# Editing a minibinder against an archaeal HIT protein

The target is a histidine triad (HIT) family protein from Archaea.

Target sequence, possibly a single domain: MSEKTIFEKIIEGEIPSYTVYEDETTYAFLDANPLAPGHTLVVPKEPYERLNDMPPELVGDVFSTAGEIADAVEAATDATATTLAINNGEDAGQEVPHAHLHIVPQTAEDGPKSIHRLFDMAELDDDEMADIAEEIKTHQ

Starting 65-residue minibinder: SPTPEQVARRTRYFGRFLRWLSKYFGHAMRDAEKAGDDARYREIAGRHERAATEAIREYEDYLAQ

Folding the sequences together gives this model.
């Protein structure tokens, strides 16, 4: 039996959490180190490490649940918007090897914190853009 | 045997795992304390200790392979 992830232990009740949603495939609970009031994690019950490895229907379940929870988070807090993000892979900053979608509540007072603030801009010409787009299509 | 890079990655995860354990159990213990439920507080603290002990043993077993 391989080592269970911390999220598996939370789902199974071995580790206590503030649960906000559960169904047969999907579990959601408050982040223990919240970036804002209502910061929520939405996870598949099956411990796929990366979104890329999940069956498409399960990806759909997680994202559908996250959309509903985002609405509930805004209703329960002072938030007027949410950032939904996945750190997909260790090199993207994933800390737990179990896919988890962050719902981070935001207010007007927070100011805009778009993903463009996280990265340096790439410089690509039209040929590079076209080549990349075509290469992506061939790996589908 | 794991490589030095694999050991470093597993060690980082082990540290994060222990911190996450402490935070989630800490919230539950604080809730029990606010409720005046001494028996539940001690139960939760015992569960935390067992979970941490298991995580340490799993990490040690990983290093020994």
């Amino acid at each position: 039996m391989s080592e269970k992830t911390i999220f598996e232990k939370i789902i199974e009740g071995e580790i206590p959490s503030y649960t906000v949603y559960e169904d047969e495939t999907t579990y959601a609970f408050l982040d223990a180190n919240p970036l804002a009031p209502g910061h929520t994690l939405v996870v598949p019950k099956e411990p796929y490490e990366r979104l890329n490895d999940m069956p498409p229907e399960l990806v759909g379940d997680v994202f559908s649940t996250a959309g509903e929870i985002a609405d509930a988070v805004e209703a329960a807090t002072d938030a007027t918007a949410t950032t939904l993000a996945i750190n997909n892979g260790e090199d993207a900053g994933q800390e737990v090897p179990h896919a988890h979608l962050h719902i981070v509540p935001q207010t007007a007072e927070d100011g805009p914190k778009s993903i463009h603030r996280l990265f340096d801009m790439a410089e690509l010409d039209d040929d590079e853009m076209a080549d990349i787009a075509e290469e992506i299509k061939t790996h589908q | 045997s794991p490589t030095p890079e694999q050991v470093a990655r597993r060690t980082r995860y082990f540290g994060r795992f222990l911190r996450w354990l402490s935070k989630y159990f800490g919230h539950a213990m604080r809730d029990a304390e606010k409720a005046g439920d001494d028996a539940r507080y001690r139960e939760i603290a015992g569960r935390h200790e067992r979970a941490a002990t298991e995580a340490i043993r799993e990490y040690e077993d990983y290093l020994a392979q």

The site lies mostly on target loops, with contributions from helix and strand. It offers hydrophobic side chains, including Ile6, Ile10, Ile15, Phe29 and Val96, alongside the acidic Glu3, Glu14, Glu90 and Glu95. The binder meets it with two helices.

All structures and binding changes here are computed, not measured. Each trial edits the best design so far, called the parent, and is compared with it. Edits always refer to binder residues.

## Trial 1: D31M

Binder Asp31, on helix 1, hydrogen-bonds to target Tyr18 and rests against it. Does D31M leave binding increased, decreased or unchanged?

Predicted binding is decreased, so the parent stays. Methionine only grazes Tyr18, and losing the hydrogen bond probably accounts for the drop.

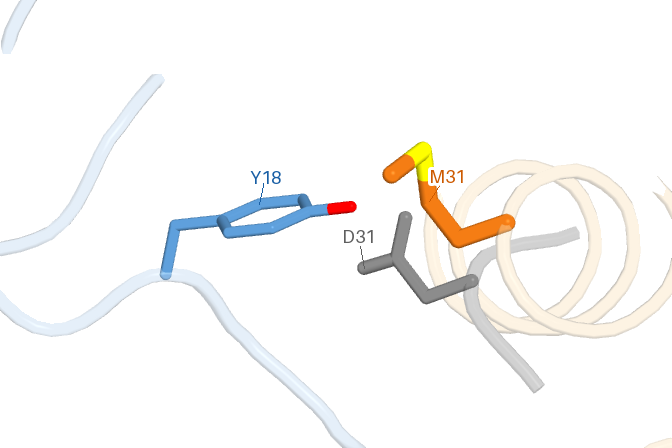
D31M near Tyr18, with the old side chain gray, the new one orange and target residues blue. Throughout, dashed lines are the polar contacts of just the one model drawn; the text counts only contacts that most of the models share.

## Trial 2: R16T

Binder Arg16, on helix 1, lies against target Glu95 and hydrogen-bonds to its backbone. What does R16T do to the interaction?

It tightens the modelled interaction and is carried forward. Threonine still touches Glu95, without the backbone bond. A short side chain may cost less to immobilize, though the contacts alone do not explain the gain.

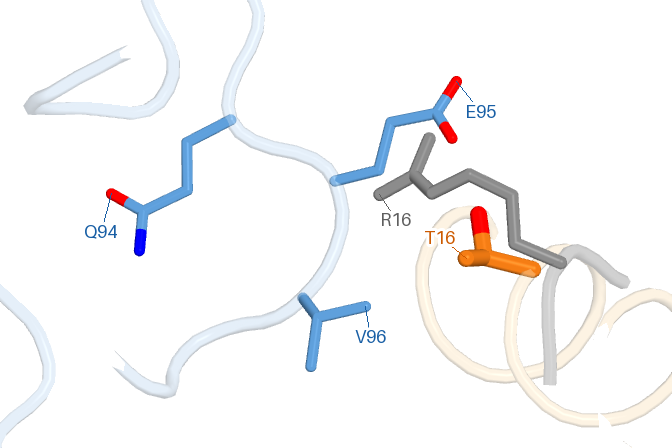
R16T beside target Gln94, Glu95 and Val96.

## Trial 3: R12K and W20F

On binder helix 1, Arg12 forms a salt bridge with target Glu90, while Trp20 contacts target Ile6, Phe7, Leu41 and Val96. Is binding enhanced by R12K with W20F?

No, predicted binding is essentially unaltered, and the parent stays. Lysine loses the bridge, and phenylalanine retains only Ile6 and Val96, suggesting that the lost contacts are dispensable.

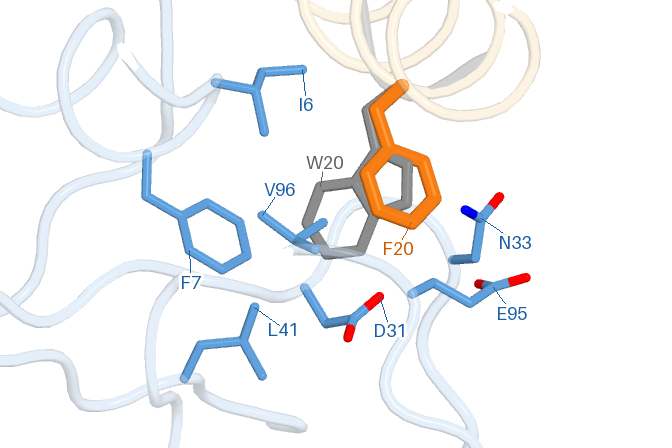
W20F among target Ile6, Phe7, Leu41 and Val96.

## Trial 4: R19E and Y24F

On binder helix 1, Arg19 pairs with target Glu95. Binder Tyr24 contacts target Ile10, Ile15, Ser17, Phe29 and Ala32, and hydrogen-bonds to the Leu30 and Ala32 backbone. Is R19E with Y24F affinity-enhancing, affinity-reducing or neutral?

It is computed to be neutral and is not kept. Glutamate hydrogen-bonds to target Asn33. Phenylalanine preserves the packing without the backbone bonds, so the hydroxyl seems to add little.

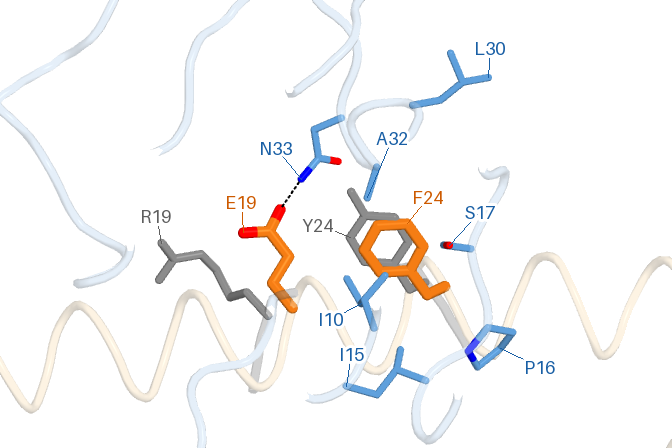
Y24F and R19E with target Ile15, Leu30, Ala32 and Asn33.

## Trial 5: R9K and R10G

Early in binder helix 1, Arg9 forms salt bridges with target Glu49 and Glu90, and binder Arg10 with target Glu3. True or false: R9K with R10G would cost some binding?

True, binding is predicted to fall, and the parent stays. Lysine still touches Glu90 and glycine brushes target Met1, but the bridges vanish. Their loss, or glycine's tendency to destabilize helices, could be responsible.

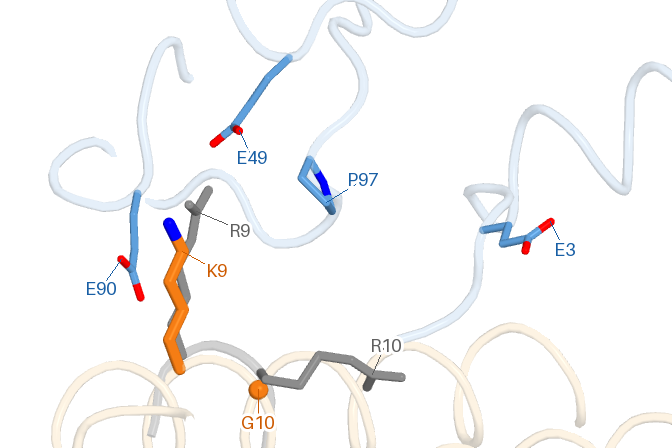
R9K and R10G with target Glu3, Glu49 and Glu90.

## Trial 6: R47I and E58K

On binder helix 2, Arg47 hydrogen-bonds to the backbone of target Gly13 and Glu14, while binder Glu58 touches the like-charged target Glu3. Is binding increased, decreased or unchanged by R47I with E58K?

Modelled binding is decreased, and both edits are dropped. Lysine touches Glu3 without a salt bridge, and isoleucine scarcely reaches Glu14. The lost backbone bonds may outweigh any relief of repulsion, though neither edit is isolated.

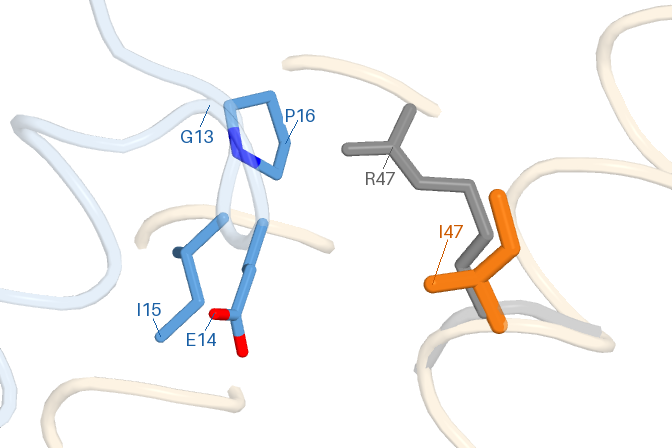
R47I beside target Gly13, Glu14, Ile15 and Pro16.

## Trial 7: T16R and W20E

Binder Thr16 touches target Glu95, and binder Trp20 covers the hydrophobic patch around target Ile6. What does T16R with W20E do to the interaction?

It loosens the predicted interaction, so the parent stays. Arginine takes over the Glu95 salt bridge from binder Arg19, and glutamate contacts only Ile6. Undoing an earlier gain and placing charge on a nonpolar surface may both hurt.

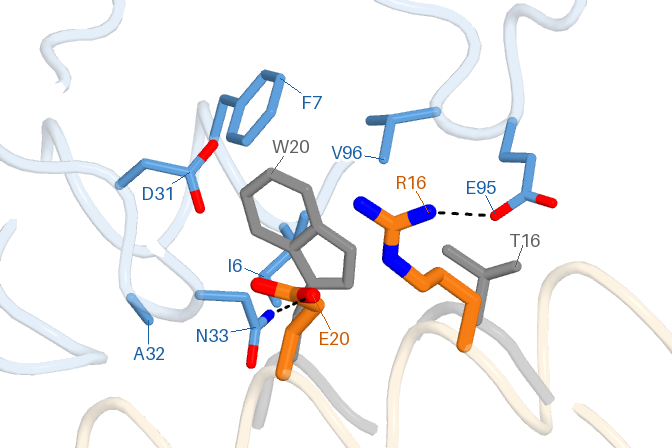
W20E and T16R with target Ile6, Phe7, Glu95 and Val96.

## Trial 8: Y13R and E54D

Binder Tyr13, on helix 1, contacts target Val96 and Pro97 and hydrogen-bonds to the Ile6 backbone. Binder Glu54, on helix 2, pairs with target Lys9 near Glu14. Does Y13R with E54D enhance binding?

No, computed binding is essentially unaltered, and neither edit is kept. Aspartate makes no lasting contact. Arginine retains Pro97 and replaces binder Arg9 in bridging to target Glu49, perhaps offsetting some losses.

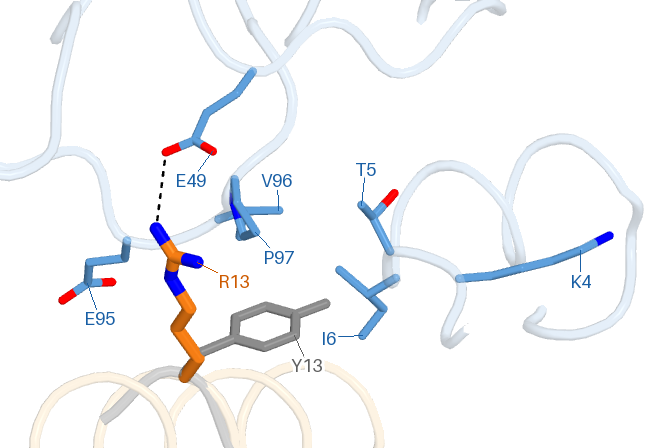
Y13R among target Ile6, Glu49, Val96 and Pro97.

## Trial 9: Y24M and E58Y

Binder Tyr24 nestles among target Ile10, Ile15 and Phe29, and binder Glu58 touches target Glu3. Is Y24M with E58Y affinity-enhancing, affinity-reducing or neutral?

It is predicted to be affinity-reducing and is dropped. Methionine loses Ile10 and the backbone bonds, while the new tyrosine touches Glu3. Binder Trp20 shifts from target Val96 to Phe29 and Ala32. Either edit could be responsible.

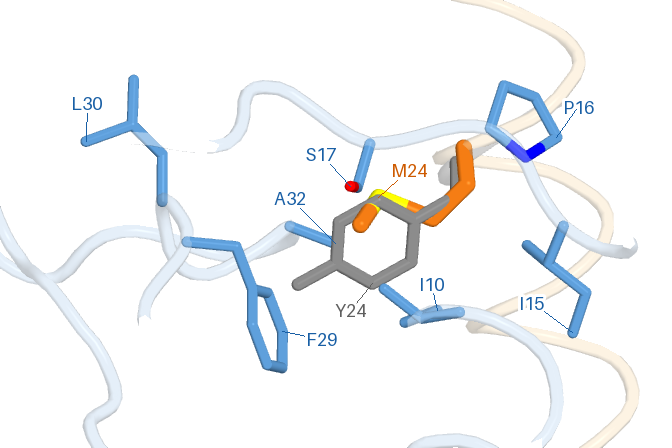
Y24M among target Ile10, Ile15, Phe29 and Ala32.

## Trial 10: A51V

Binder Ala51, on helix 2, has no persistent contact with the target. True or false: A51V would cost some binding?

False; the binder gains predicted binding, and the edit joins the parent. Valine reaches target Glu14 and Ile15, probably filling space that alanine leaves empty.

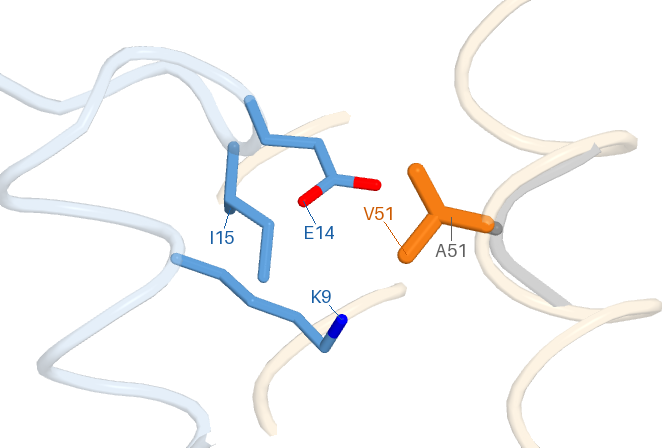
A51V near target Lys9, Glu14 and Ile15.

## Trial 11: L21I

Binder Leu21, on helix 1, rests on target Ile15. Does L21I leave binding increased, decreased or unchanged?

Computed binding is about unchanged, so leucine stays. Isoleucine keeps Ile15 and adds target Ile6, but the two similarly hydrophobic isomers appear interchangeable here.

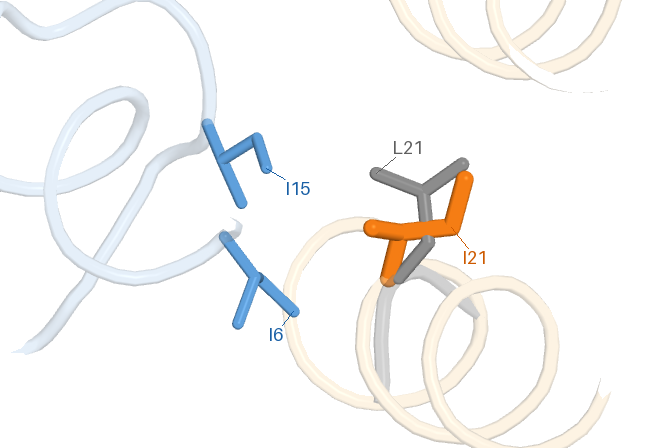
L21I with target Ile6 and Ile15.

## Trial 12: V51R

Binder Val51 sits against target Glu14 and Ile15. What does V51R do to the interaction?

It loosens the modelled interaction, and valine stays. Arginine gains a salt bridge and a backbone hydrogen bond with Glu14 but loses Ile15. Compact nonpolar packing seems worth more here than polar bonds that compete with water.

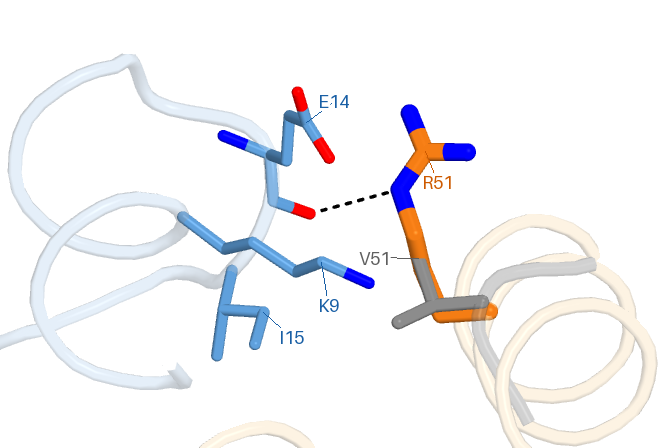
V51R near target Lys9, Glu14 and Ile15.

## Trial 13: W20I and Y24Q

Binder Trp20 and Tyr24 cover the patches around target Ile6 and Ile15, respectively, with tyrosine also bonding to the target backbone. Is binding enhanced by W20I with Y24Q?

Yes, predicted binding is enhanced, and both edits are carried forward. Isoleucine contacts only Ile6, and glutamine only target Ile15 and Ala32. These sparser contacts do not explain the gain, and neither edit can be credited alone.

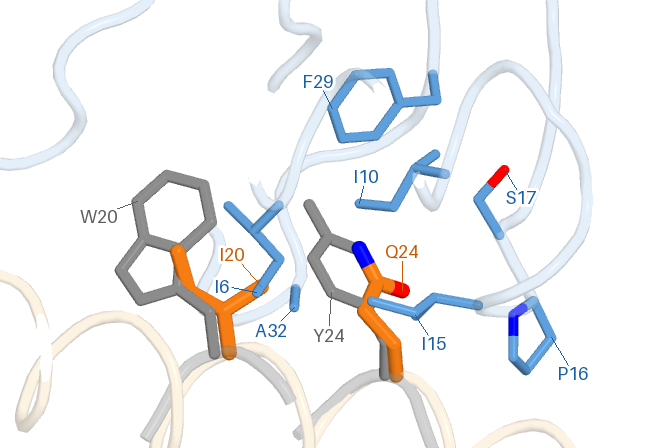
Y24Q and W20I with target Ile6, Ile15, Phe29 and Ala32.

## Trial 14: K23N and E58P

Binder Lys23, on helix 1, lies against target Asn33, and binder Glu58 against target Glu3. Is K23N with E58P affinity-enhancing, affinity-reducing or neutral?

It is computed to be affinity-reducing, so the parent stays. Asparagine only skims target Ala32 and Asn33. Proline still touches Glu3, but among other shifts, binder Glu54 loses its bridge to target Lys9. Proline may distort helix 2, though its effect is not isolated.

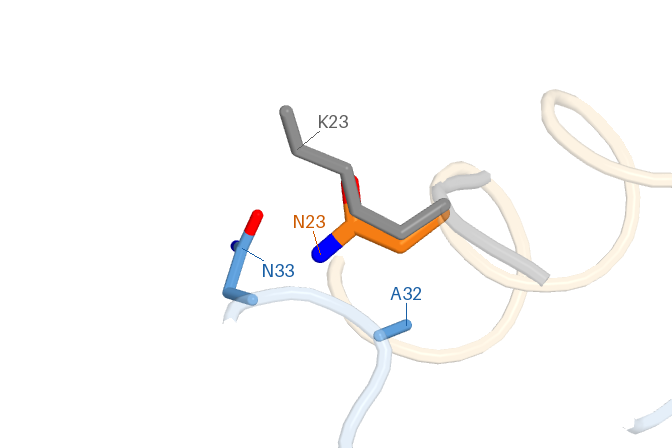
K23N beside target Ala32 and Asn33.

## Trial 15: Y62F

Binder Tyr62, late in helix 2, makes no lasting target contact. True or false: Y62F would cost some binding?

False; predicted binding is retained, and the parent stays. Phenylalanine also sits off the interface, so the hydroxyl presumably matters little.

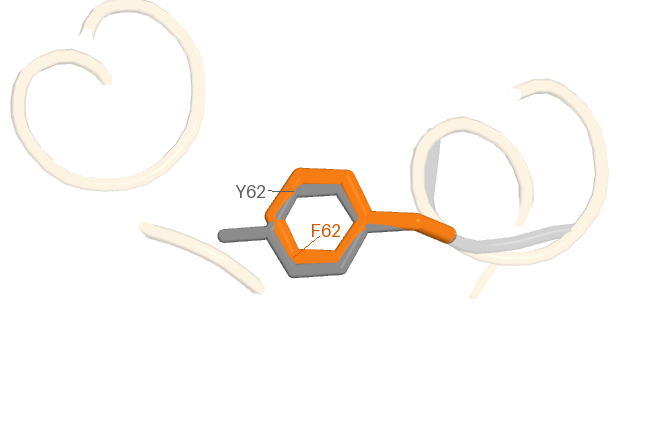
Y62F, with no target residue near enough to draw.

## Trial 16: R9K and Q24A

Binder Arg9 pairs with target Glu90, and binder Gln24 contacts target Ile15 and Ala32. Is binding increased, decreased or unchanged by R9K with Q24A?

Modelled binding is about unchanged, and neither edit is kept. Lysine touches Glu90 and bridges to target Glu49. Alanine makes only faint contact, but binder Lys23 and His27 engage Ala32, possibly compensating.

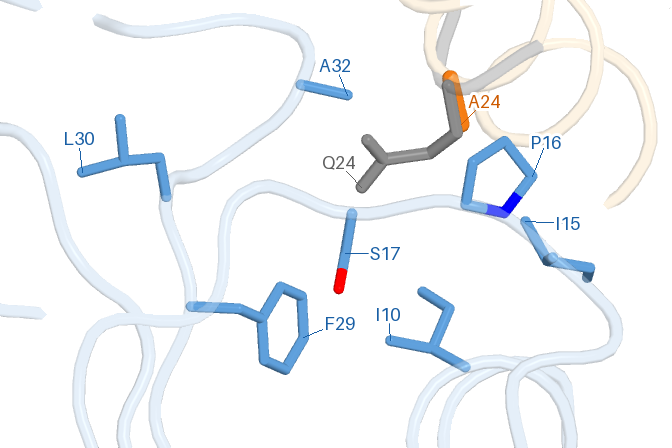
Q24A near target Ile15, Pro16 and Ala32.

## Trial 17: L21A and I44L

Binder Leu21 rests on target Ile15, while binder Ile44, on helix 2, has no consistent target contact. What does L21A with I44L do to the interaction?

It tightens the predicted interaction, and both edits join the parent. Alanine grazes target Ile6 and Ile15, and the new leucine target Pro16. Binder His27 gains a hydrogen bond to the target Ala32 backbone, so the pair may let the helices settle more favorably.

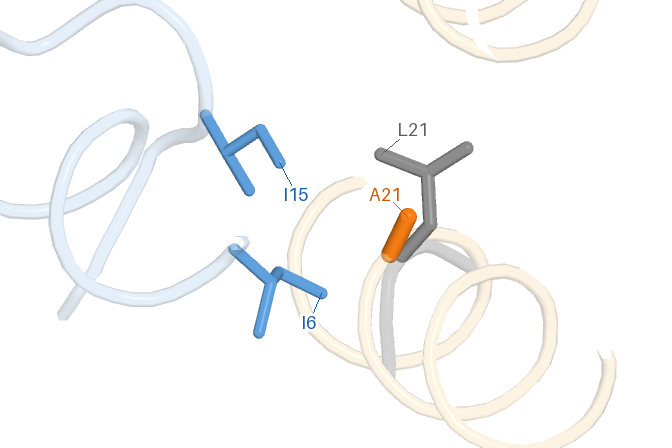
L21A with target Ile6 and Ile15.

## Trial 18: H27R and D61E

Binder His27, on helix 1, contacts target Tyr18 and Ala32, bonding to the latter's backbone. Binder Asp61, on helix 2, has no regular target partner. Does H27R with D61E enhance binding?

No, computed binding is essentially unaltered, and the parent stays. Glutamate remains unengaged, while arginine preserves the Tyr18 contact and the backbone bond, which probably suffices.

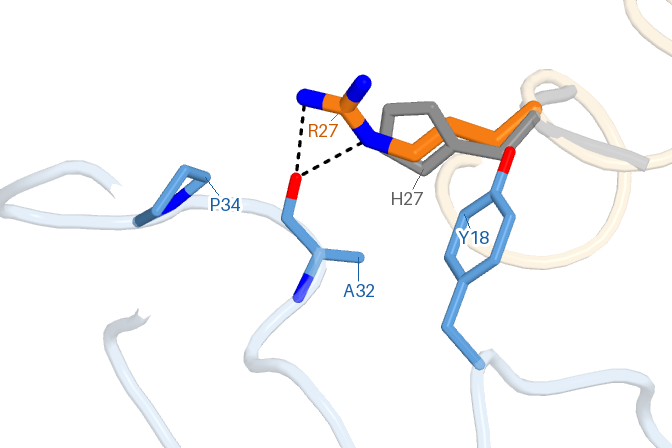
H27R beside target Tyr18, Ala32 and Pro34.

## Trial 19: R12Y

Binder Arg12 forms a salt bridge with target Glu90. Is R12Y affinity-enhancing, affinity-reducing or neutral?

It is predicted to be affinity-reducing and is dropped. Tyrosine hydrogen-bonds to target Glu95, while binder Thr16 loses its own bond there. Binder Tyr13 loses its hold on target Ile6 and Val96. Since lysine gives up the bridge without a net penalty in trial 3, these disturbed neighbors are the likelier cause.

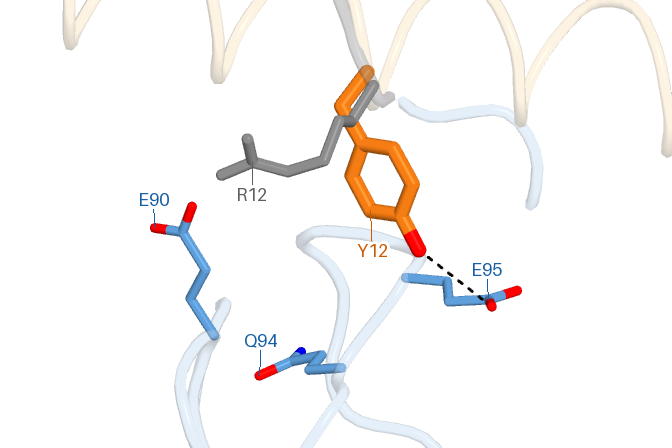
R12Y near target Glu90, Gln94 and Glu95.

## What this target wants from a binder

The best design comes from trial 17 and carries R16T, W20I, L21A, Y24Q, I44L and A51V. Its predicted binding is far better than the start's, and its interface is modelled with confidence.

Final sequence: SPTPEQVARRTRYFGTFLRIASKQFGHAMRDAEKAGDDARYRELAGRHERVATEAIREYEDYLAQ

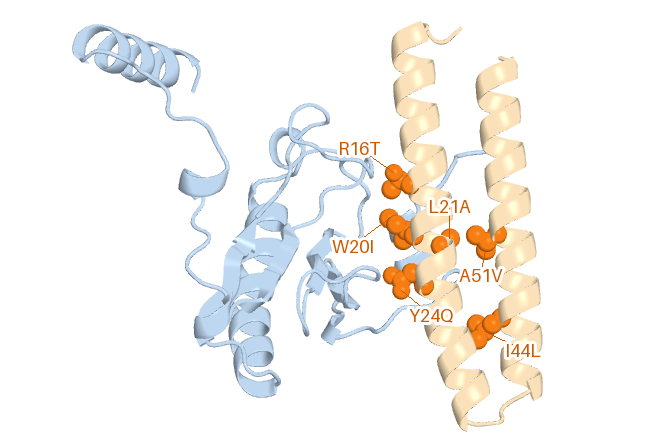
The final complex, with the target pale blue, the binder pale orange and side chains that differ from the start as orange spheres.

The predictions favor a binder whose helix 1 covers the target's hydrophobic surface. Binder Tyr13, Phe17 and Phe25 supply aromatic packing, although the last two are never varied. More bulk is not always preferred: threonine outdoes arginine at binder position 16, and Ile20 with Gln24, like Ala21 with Leu44, is favored as a pair. On helix 2, position 51 prefers compact, hydrophobic valine against target Glu14 and Ile15.

Among polar contacts, the predictions favor a hydrogen-bonding Asp31 on the binder for target Tyr18, and accept histidine or arginine at binder position 27 as a donor to the target backbone. Paired edits suggest keeping binder Arg10 for target Glu3, and binder Arg47 for the backbone of target Gly13 and Glu14.

On the binder, the predictions disfavor tyrosine at 12, methionine at 31 and arginine at 51, and, less certainly, an acid at 20 and glycine or proline within the helices. Every pair that replaces binder Glu58 also fares worse, so its apparent repulsion with target Glu3 is not reason enough to change it.